Engineer: A tyrosine on one of the target's strands sits amid the loops of this nanobody. The target is a DUF2288 family protein from Arenicella.

Target sequence: MNINEAQSNLVAKLHSETAHCAWRELQRFFAQGKVLVVDPSLDLVSIGVSIAEDDAATLKPLIDAAKISAPSSDLARKWYQDDAELWTLVVAPYVLVQDASREA

Starting nanobody: QVQLQESGGGLVQPGGSLRLSCAASGRISRSHDMSWFRQAPGKEREFVAVAQRLLRSTFYADSVQGRFTVSRDDAKNTVYLQMNSLKPEDTAVYYCAIARSSGSILGFDYWGQGTQVTVSS

This is the structural model for those sequences.
């Protein structure tokens, strides 16, 4: 299996595993530092692939720009109060989340 | 397969300090967080702290924030927990854990046997 085939299979897998999830269902993961917030300008599955492949060259500038970050206490409180729904993708050991309101 | 060995537990007076260590042996996944949990008698195991690899950041349970410091030495595959200003409520068996980064399954797949910390006057 070449690299392009392996990456294409991973992309297809992660697309099938992307789902809406209420923030209130993610509290224990948030409390343990497992949640990564992905900026709405980024493709959630592409970031999931980069994490799964440990693509530091792609990830480092995004982390430095805070486009991939931990949820702030203020954001977590707001999402809890609003009963927010988020696009969610699990890439162990992390749960990647992205604001679903950009869906429209 | 990964094996985890905790050390550094013991008996200490309130206000004292201890430093726990957990050395990992075997193959560690590329994206791994190293965490501490604890379990007091009759209570569920609870999260204490994590040294996150991806963001290179640390997270703490509210009950230990400001008193405990987690750190890691990736060259030695070792995580440390510096515990200061210890209280009787910190008495527990402390476990280290490493999450497996295989596929999309959440959880912690590798656990140490634990080290006892007792805070008592």
């Amino acid at each position: 299996m070449n690299i392009n085939e392996a990456q294409s299979n991973l992309v297809a897998k992660l697309h099938s595993e992307t789902a809406h999830c209420a923030w209130r269902e993610l509290q224990r993961f948030f409390a343990q530092g497992k949640v990564l917030v992905v900026d709405p300008s980024l493709d959630l599955v592409s970031i999931g692939v980069s994490i799964a492949e440990d693509d530091a060259a792609t990830l480092k500038p995004l982390i430095d720009a805070a486009k991939i970050s931990a949820p702030s206490s203020d954001l977590a409180r707001k999402w809890y109060q609003d009963d927010a729904e988020l696009w969610t993708l699990v890439v162990a050991p992390y749960v990647l989340v992205q604001d679903a309101s950009r869906e429209a | 397969q990964v094996q985890l060995q905790e050390s550094g537990g013991g008996l200490v007076q309130p206000g004292g300090s201890l430093r726990l260590s957990c050395a990992a042996s075997g193959r560690i996944s590329r994206s791994h967080d190293m965490s501490w949990f604890r379990q007091a008698p009759g209570k569920e195991r609870e999260f204490v702290a994590v040294a996150q690899r991806l963001l290179r950041s640390t997270f703490y349970a509210d009950s230990v924030q400001g008193r405990f410091t987690v750190s890691r030495d990736d060259a030695k595959n070792t995580v440390y927990l510096q515990m200061n200003s210890l209280k009787p409520e910190d008495t527990a068996v402390y476990y280290c854990a490493i999450a497996r980064s295989s596929g999309s399954i959440l959880g912690f797949d590798y656990w140490g046997q634990g080290t006892q910390v007792t805070v008592s006057s």

How do they meet?

Analyst: Every structure and outcome here is a computed prediction, untested by experiment. Numbering is sequential along each chain, with no antibody scheme. That tyrosine, target Y94, contacts binder D33 in CDR1 and Q52 and L54 in CDR2. Binder L54 and L55 share a hydrophobic patch around target L36 and I63, while CDR3 reaches target P93 and F29.

Engineer: The first trial changes the binder's CDR3: I to L at position 105, L to W at 106 and F to Y at 108. Is predicted binding worse?

Analyst: No, it is equivalent, so the starting design remains the current lead. L105 settles against target F29, P93, Y94 and V95, and its backbone hydrogen-bonds to K34. W106 keeps target F29 and adds R28, and Y108 hydrogen-bonds to target Q32. These extra contacts bring no net gain.

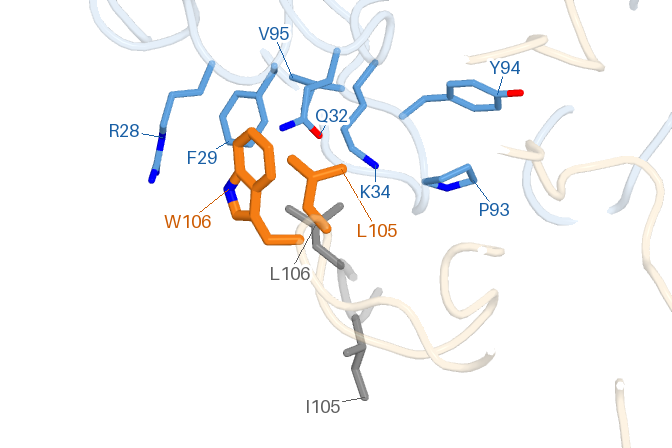
I to L at position 105 and L to W at 106 near target R28, F29 and Y94, with the old binder laid onto the new pose, old side chains gray, new ones orange and target residues blue. Dashes in these pictures mark polar contacts in a single prediction; the text goes by what most predictions agree on, which may be fewer bonds.

Engineer: Would L to I at position 55, G to R at 103 and I to K at 105 make a stronger or weaker candidate?

Analyst: Weaker, by prediction. In CDR2, I55 keeps target L36 and I63 but loses S69 and A70. The new positive side chains in CDR3 only graze the target, and binder R56 ends up near the like-charged target K60. Any of these could contribute.

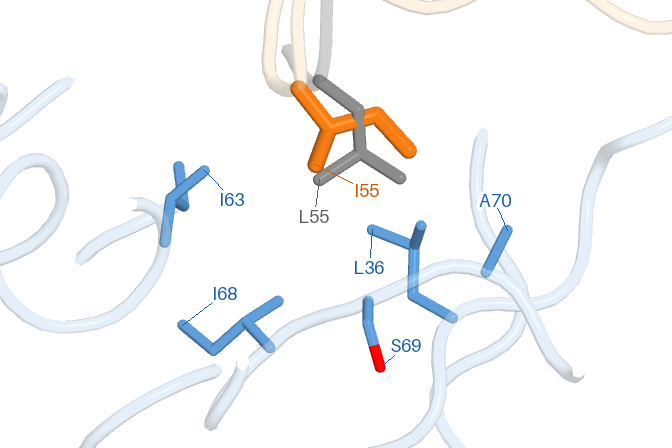
L to I at position 55, with target L36, I63, S69 and A70.

Engineer: Is S to T at position 31 tolerated without loss of modelled affinity?

Analyst: Yes, with predicted affinity unchanged. This CDR1 residue goes from skimming target D54 to resting against it, but the added methyl group earns no clear benefit and is not kept.

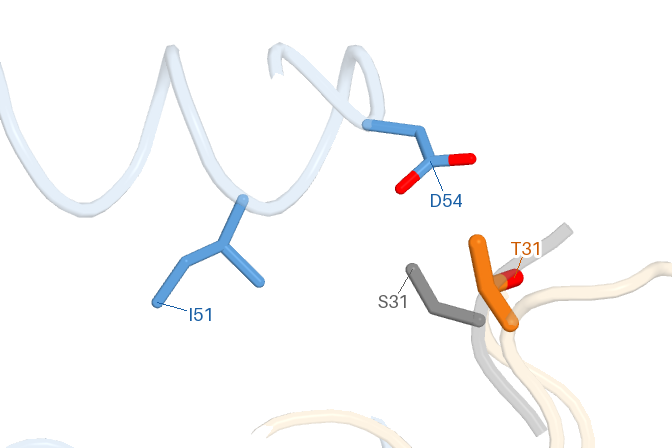
S to T at position 31, with target I51 and D54.

Engineer: Are Q to V at position 52, L to F at 55 and R to L at 100 together harmful or helpful?

Analyst: Very harmful to the modelled complex. The variant cannot be placed reliably, so its contacts are unknown. Valine cannot make Q52's side-chain hydrogen bond to the backbone of target G33, and phenylalanine may fit L55's patch poorly, but no single substitution can be blamed.

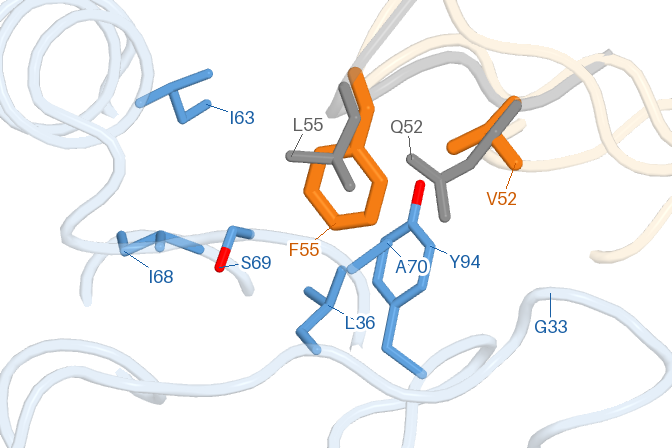
L to F at position 55 and Q to V at 52, laid onto the earlier pose near target G33, L36, I63 and Y94.

Engineer: Hypothetically, would L to E at position 106 make modelled binding worse or better?

Analyst: Better, in the prediction, and this becomes the current lead. Leucine lies against target F29; glutamate keeps that contact and adds a salt bridge to target R28. Its methylene groups seem to suit the ring while its tip matches the charge. Binder R30 also gains a salt bridge to target D54, though binder A99 leaves target P93.

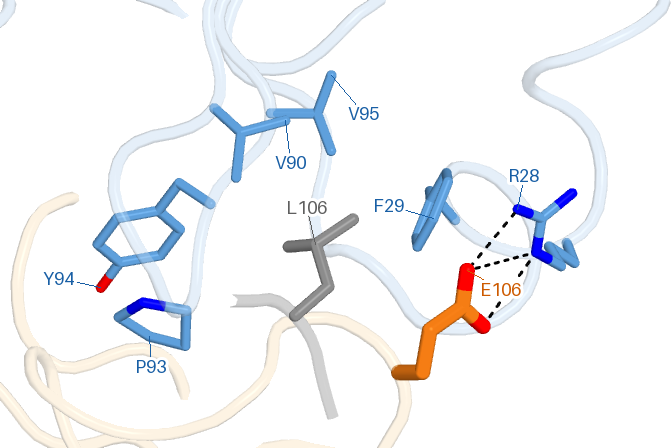
L to E at position 106, with target R28 and F29.

Engineer: Is weaker binding expected from R to H at position 30, L to F at 54 and R to K at 100?

Analyst: Yes, far weaker binding is predicted. H30 loses the salt bridge to target D54. F54 touches more of the hydrophobic patch, adding target L36 and L59, but its backbone hydrogen bond to Y94 goes, as does binder Q52's contact with that tyrosine. Position 100 stays marginal. The cost cannot be divided among them.

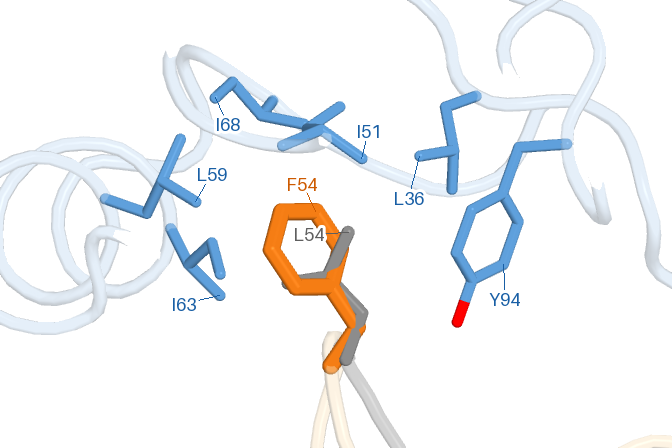
L to F at position 54, with target L36, I51, L59, I63 and Y94.

Engineer: Is the variant with L to D at position 54 expected to be worse at binding than the current lead?

Analyst: Yes, it is predicted to be worse. The leucine's contacts with target I51, I63 and Y94 disappear, and the new aspartate sits near the target's own D54. Binder Q52 also loses its bond to target G33. Lost hydrophobic contact and charge repulsion are the likely causes.

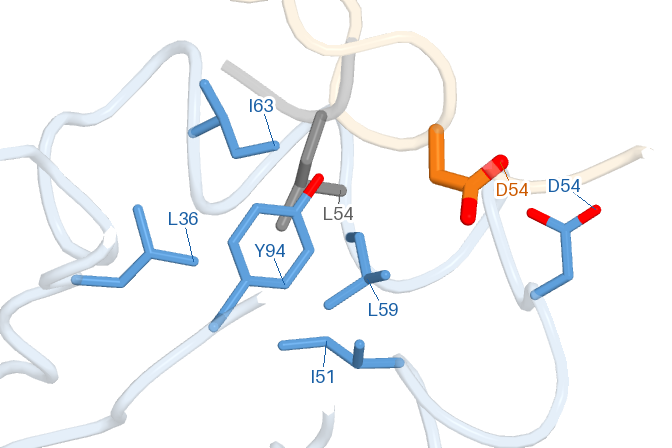
L to D at binder position 54, with target I51, D54, I63 and Y94.

Engineer: Would S to L at position 101 give a stronger or weaker candidate?

Analyst: Stronger, the prediction suggests, and it joins E106 in the current lead. Serine only brushes target A92 and P93, whereas leucine reaches from CDR3 to target I51, D54 and Y94. Burying that surface plausibly outweighs losing binder L54's backbone bond to Y94. Binder R30 trades its salt bridge for a hydrogen bond to target A52's backbone, and binder S31's backbone bonds to target D54.

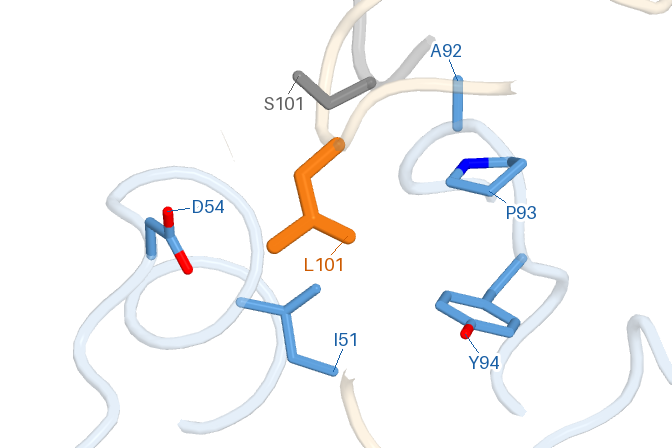
S to L at position 101, with target I51, D54 and Y94.

Engineer: Are S to E at position 57, R to L at 100 and F to Y at 108 tolerated without loss of computed affinity?

Analyst: Yes, and predicted affinity even improves, so all are carried forward. E57 and L100 hardly meet the target. Y108 hydrogen-bonds to target Q32 and leans on K34, both of which phenylalanine only skims. That makes it the most visible explanation, though this trial does not isolate it.

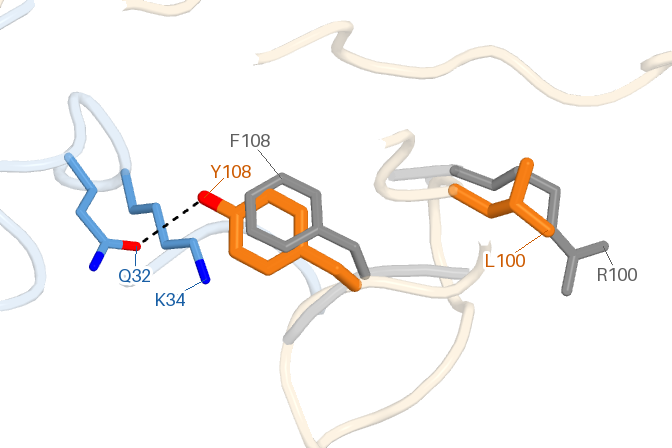
F to Y at position 108 and R to L at 100, with target Q32 and K34.

Engineer: Is L to I at position 55, on its own, harmful or helpful?

Analyst: Harmful, as modelled. Isoleucine keeps target L36, I63, I68 and A70 but loses S69. The side chains are equal in size, so branching closer to the backbone probably fits this surface less well.

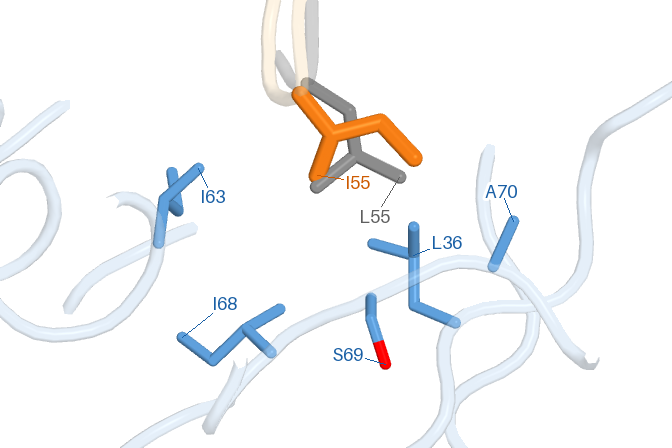
L to I at position 55, with target L36, I63, I68, S69 and A70.

Engineer: Would S to G at position 102 make this binder worse or better?

Analyst: Neither, by prediction, and serine stays. This CDR3 residue and target A92 are hydrogen-bonded backbone to backbone, and the bond survives removal of the side chain.

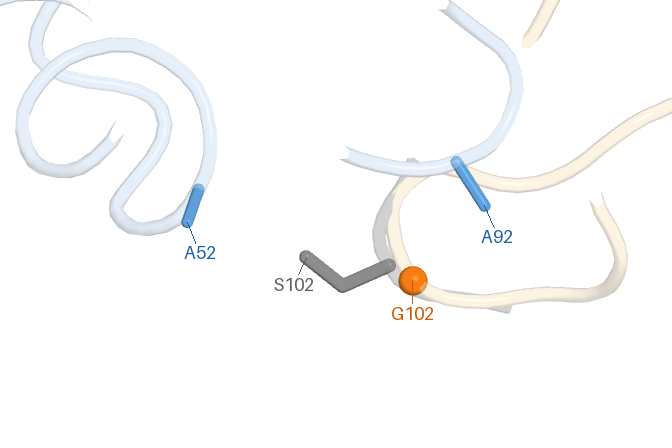
S to G at position 102, with target A52 and A92.

Engineer: Is the variant with L to F at position 55 predicted to bind less well than the current lead?

Analyst: Yes, much weaker binding is expected. The ring reaches target I51 and Y94 but gives up S69 and A70. Meanwhile binder L54 loses target L36 and I51, and binder Q52 comes off Y94. The larger side chain appears to displace its own neighbours.

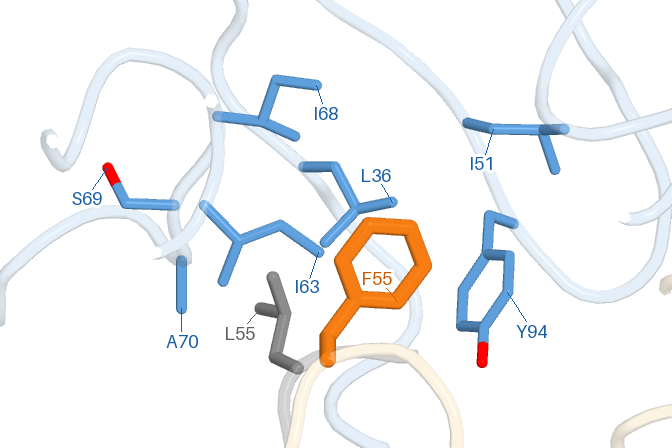
L to F at position 55, with target L36, I51, I63, I68 and Y94.

Engineer: Is the variant with A to S at position 99 predicted to be worse at binding?

Analyst: No, it is computed to be equivalent, and alanine stays. Either small side chain rests against target P93, and the hydroxyl brings no evident advantage.

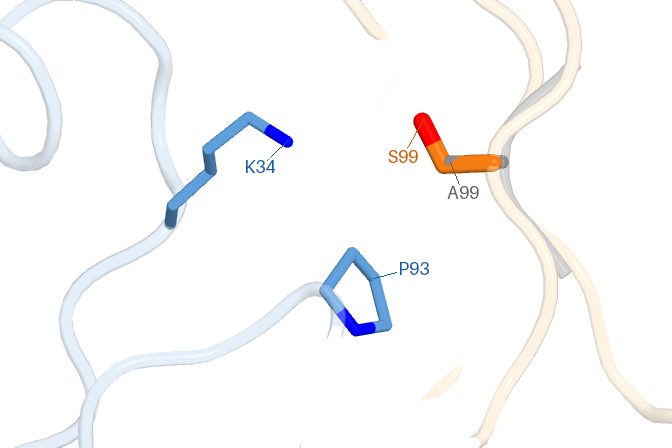
A to S at position 99, with target K34 and P93.

Engineer: Would I to T at position 28, L to I at 55 and A to S at 99 make a stronger or weaker candidate?

Analyst: Weaker, it seems from the prediction. Position 28 has no lasting contact either way, and S99 keeps target P93. I55 loses target I68 and S69, while binder L54 loses target L36. Since I55 is unfavourable alone and S99 neutral, I55 is the likeliest cause.

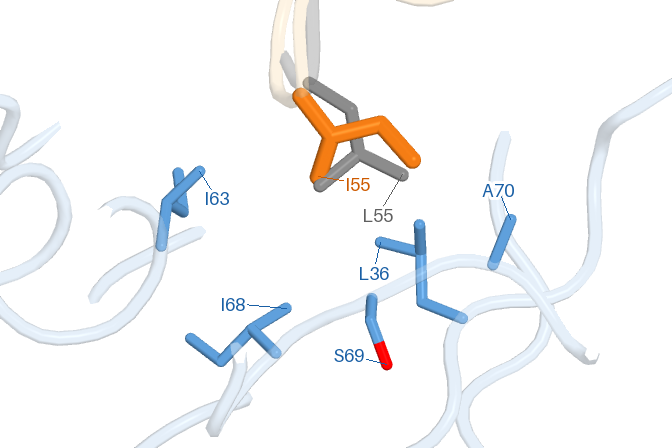
L to I at position 55, with target L36, I63, I68, S69 and A70.

Engineer: Is E to F at position 57 tolerated without loss of predicted affinity?

Analyst: Yes, with modelled affinity unchanged, so glutamate stays. It only grazes target A70, whereas F57 covers L36, I63, S69 and A70. However, binder L54 loses target L36, I63 and Y94, so CDR2 seems to exchange one set of contacts for another.

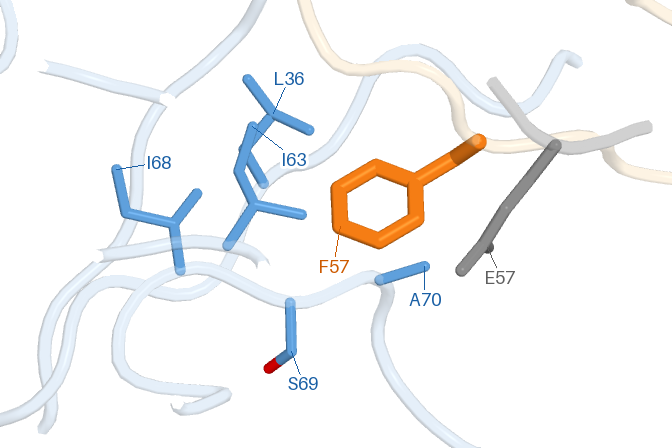
E to F at position 57, with target L36, I63, S69 and A70.

Engineer: Is G to I at position 103 harmful or helpful to the complex?

Analyst: Harmful, according to the prediction. Glycine skims target A92, and isoleucine adds only faint contact with target K13 and V90, so the contacts do not explain it. CDR3 may need glycine's backbone freedom here.

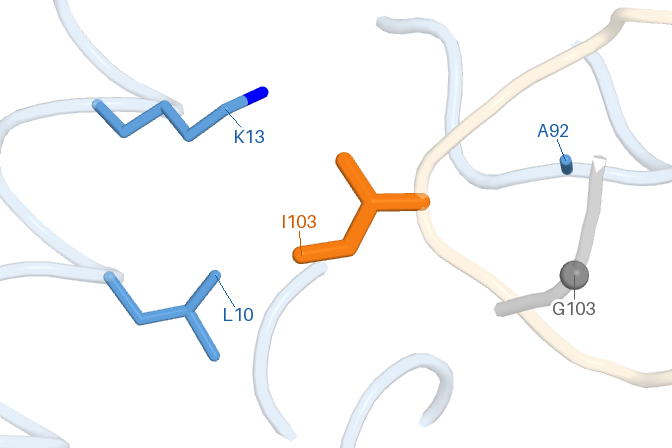
G to I at position 103 near target L10, K13 and A92, with the old binder laid onto the new pose.

Engineer: Hypothetically, would D to K at position 33 make predicted binding worse or better?

Analyst: Far worse, as computed. Aspartate lies against target Y94 and hydrogen-bonds to it; with lysine, no dependable arrangement of the complex emerges. A longer, positive side chain presumably cannot replace a short hydrogen-bond acceptor there.

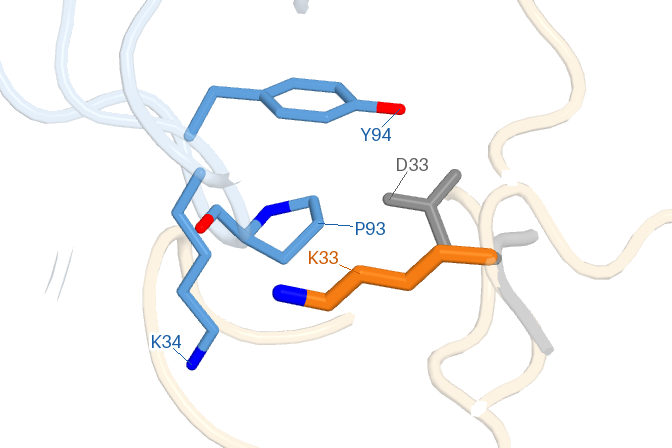
D to K at position 33, laid onto the earlier pose near target K34, P93 and Y94.

Engineer: Is weaker binding expected from Y to F at position 108?

Analyst: Yes, weaker binding is predicted. Removing the hydroxyl removes the bond to target Q32 and loosens contact with K34. Binder H32 gains contacts with target P93 and Y94, apparently without compensating. This isolates the tyrosine's value in the current lead, although it brings no net gain alongside the first trial's other substitutions.

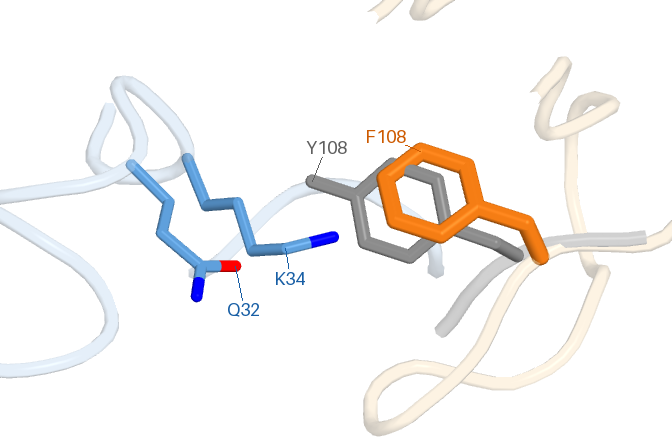
Y to F at position 108, with target Q32 and K34.

Engineer: Which design is best overall?

Analyst: The one carrying S to E at position 57, R to L at 100, S to L at 101, L to E at 106 and F to Y at 108. It is predicted to bind far better than the starting design, with a confidently modelled interface.

Final sequence: QVQLQESGGGLVQPGGSLRLSCAASGRISRSHDMSWFRQAPGKEREFVAVAQRLLRETFYADSVQGRFTVSRDDAKNTVYLQMNSLKPEDTAVYYCAIALLSGSIEGYDYWGQGTQVTVSS

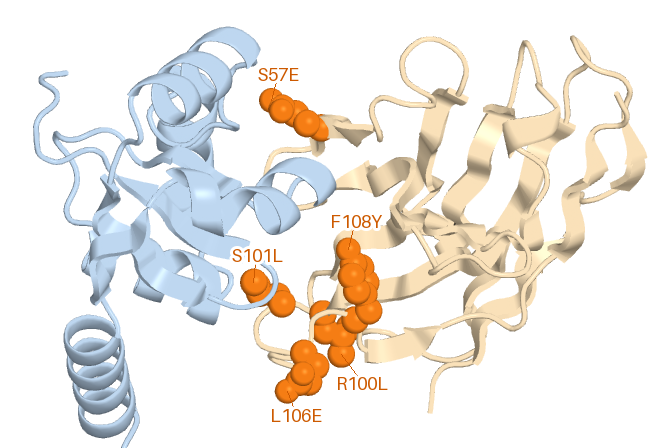
The whole final complex, with the target pale blue, the binder pale orange and side chains that differ from the start as orange spheres.

Engineer: What does this target want from a binder?

Analyst: The predictions favor surrounding target Y94 and the adjoining hydrophobic patch with leucines at binder positions 54, 55 and 101. Around them they favor hydrogen bonds: binder D33 to target Y94, Q52 to target G33's backbone, and Y108 to target Q32. Binder F47 and F59 add contacts near target Q32 and G33, though neither is varied. Glutamate is favored over leucine at 106, but its salt bridge to target R28 is not among the final design's main contacts. Positions 31, 99 and 102 accept the small alternatives tried, and 57 accepts even a ring.

The predictions disfavor aspartate at binder position 54, isoleucine and especially phenylalanine at 55, lysine at 33, bulk at 103 and loss of the hydroxyl at 108. Added hydrophobic contact seems to pay when it leaves the neighbouring side chains seated on the target.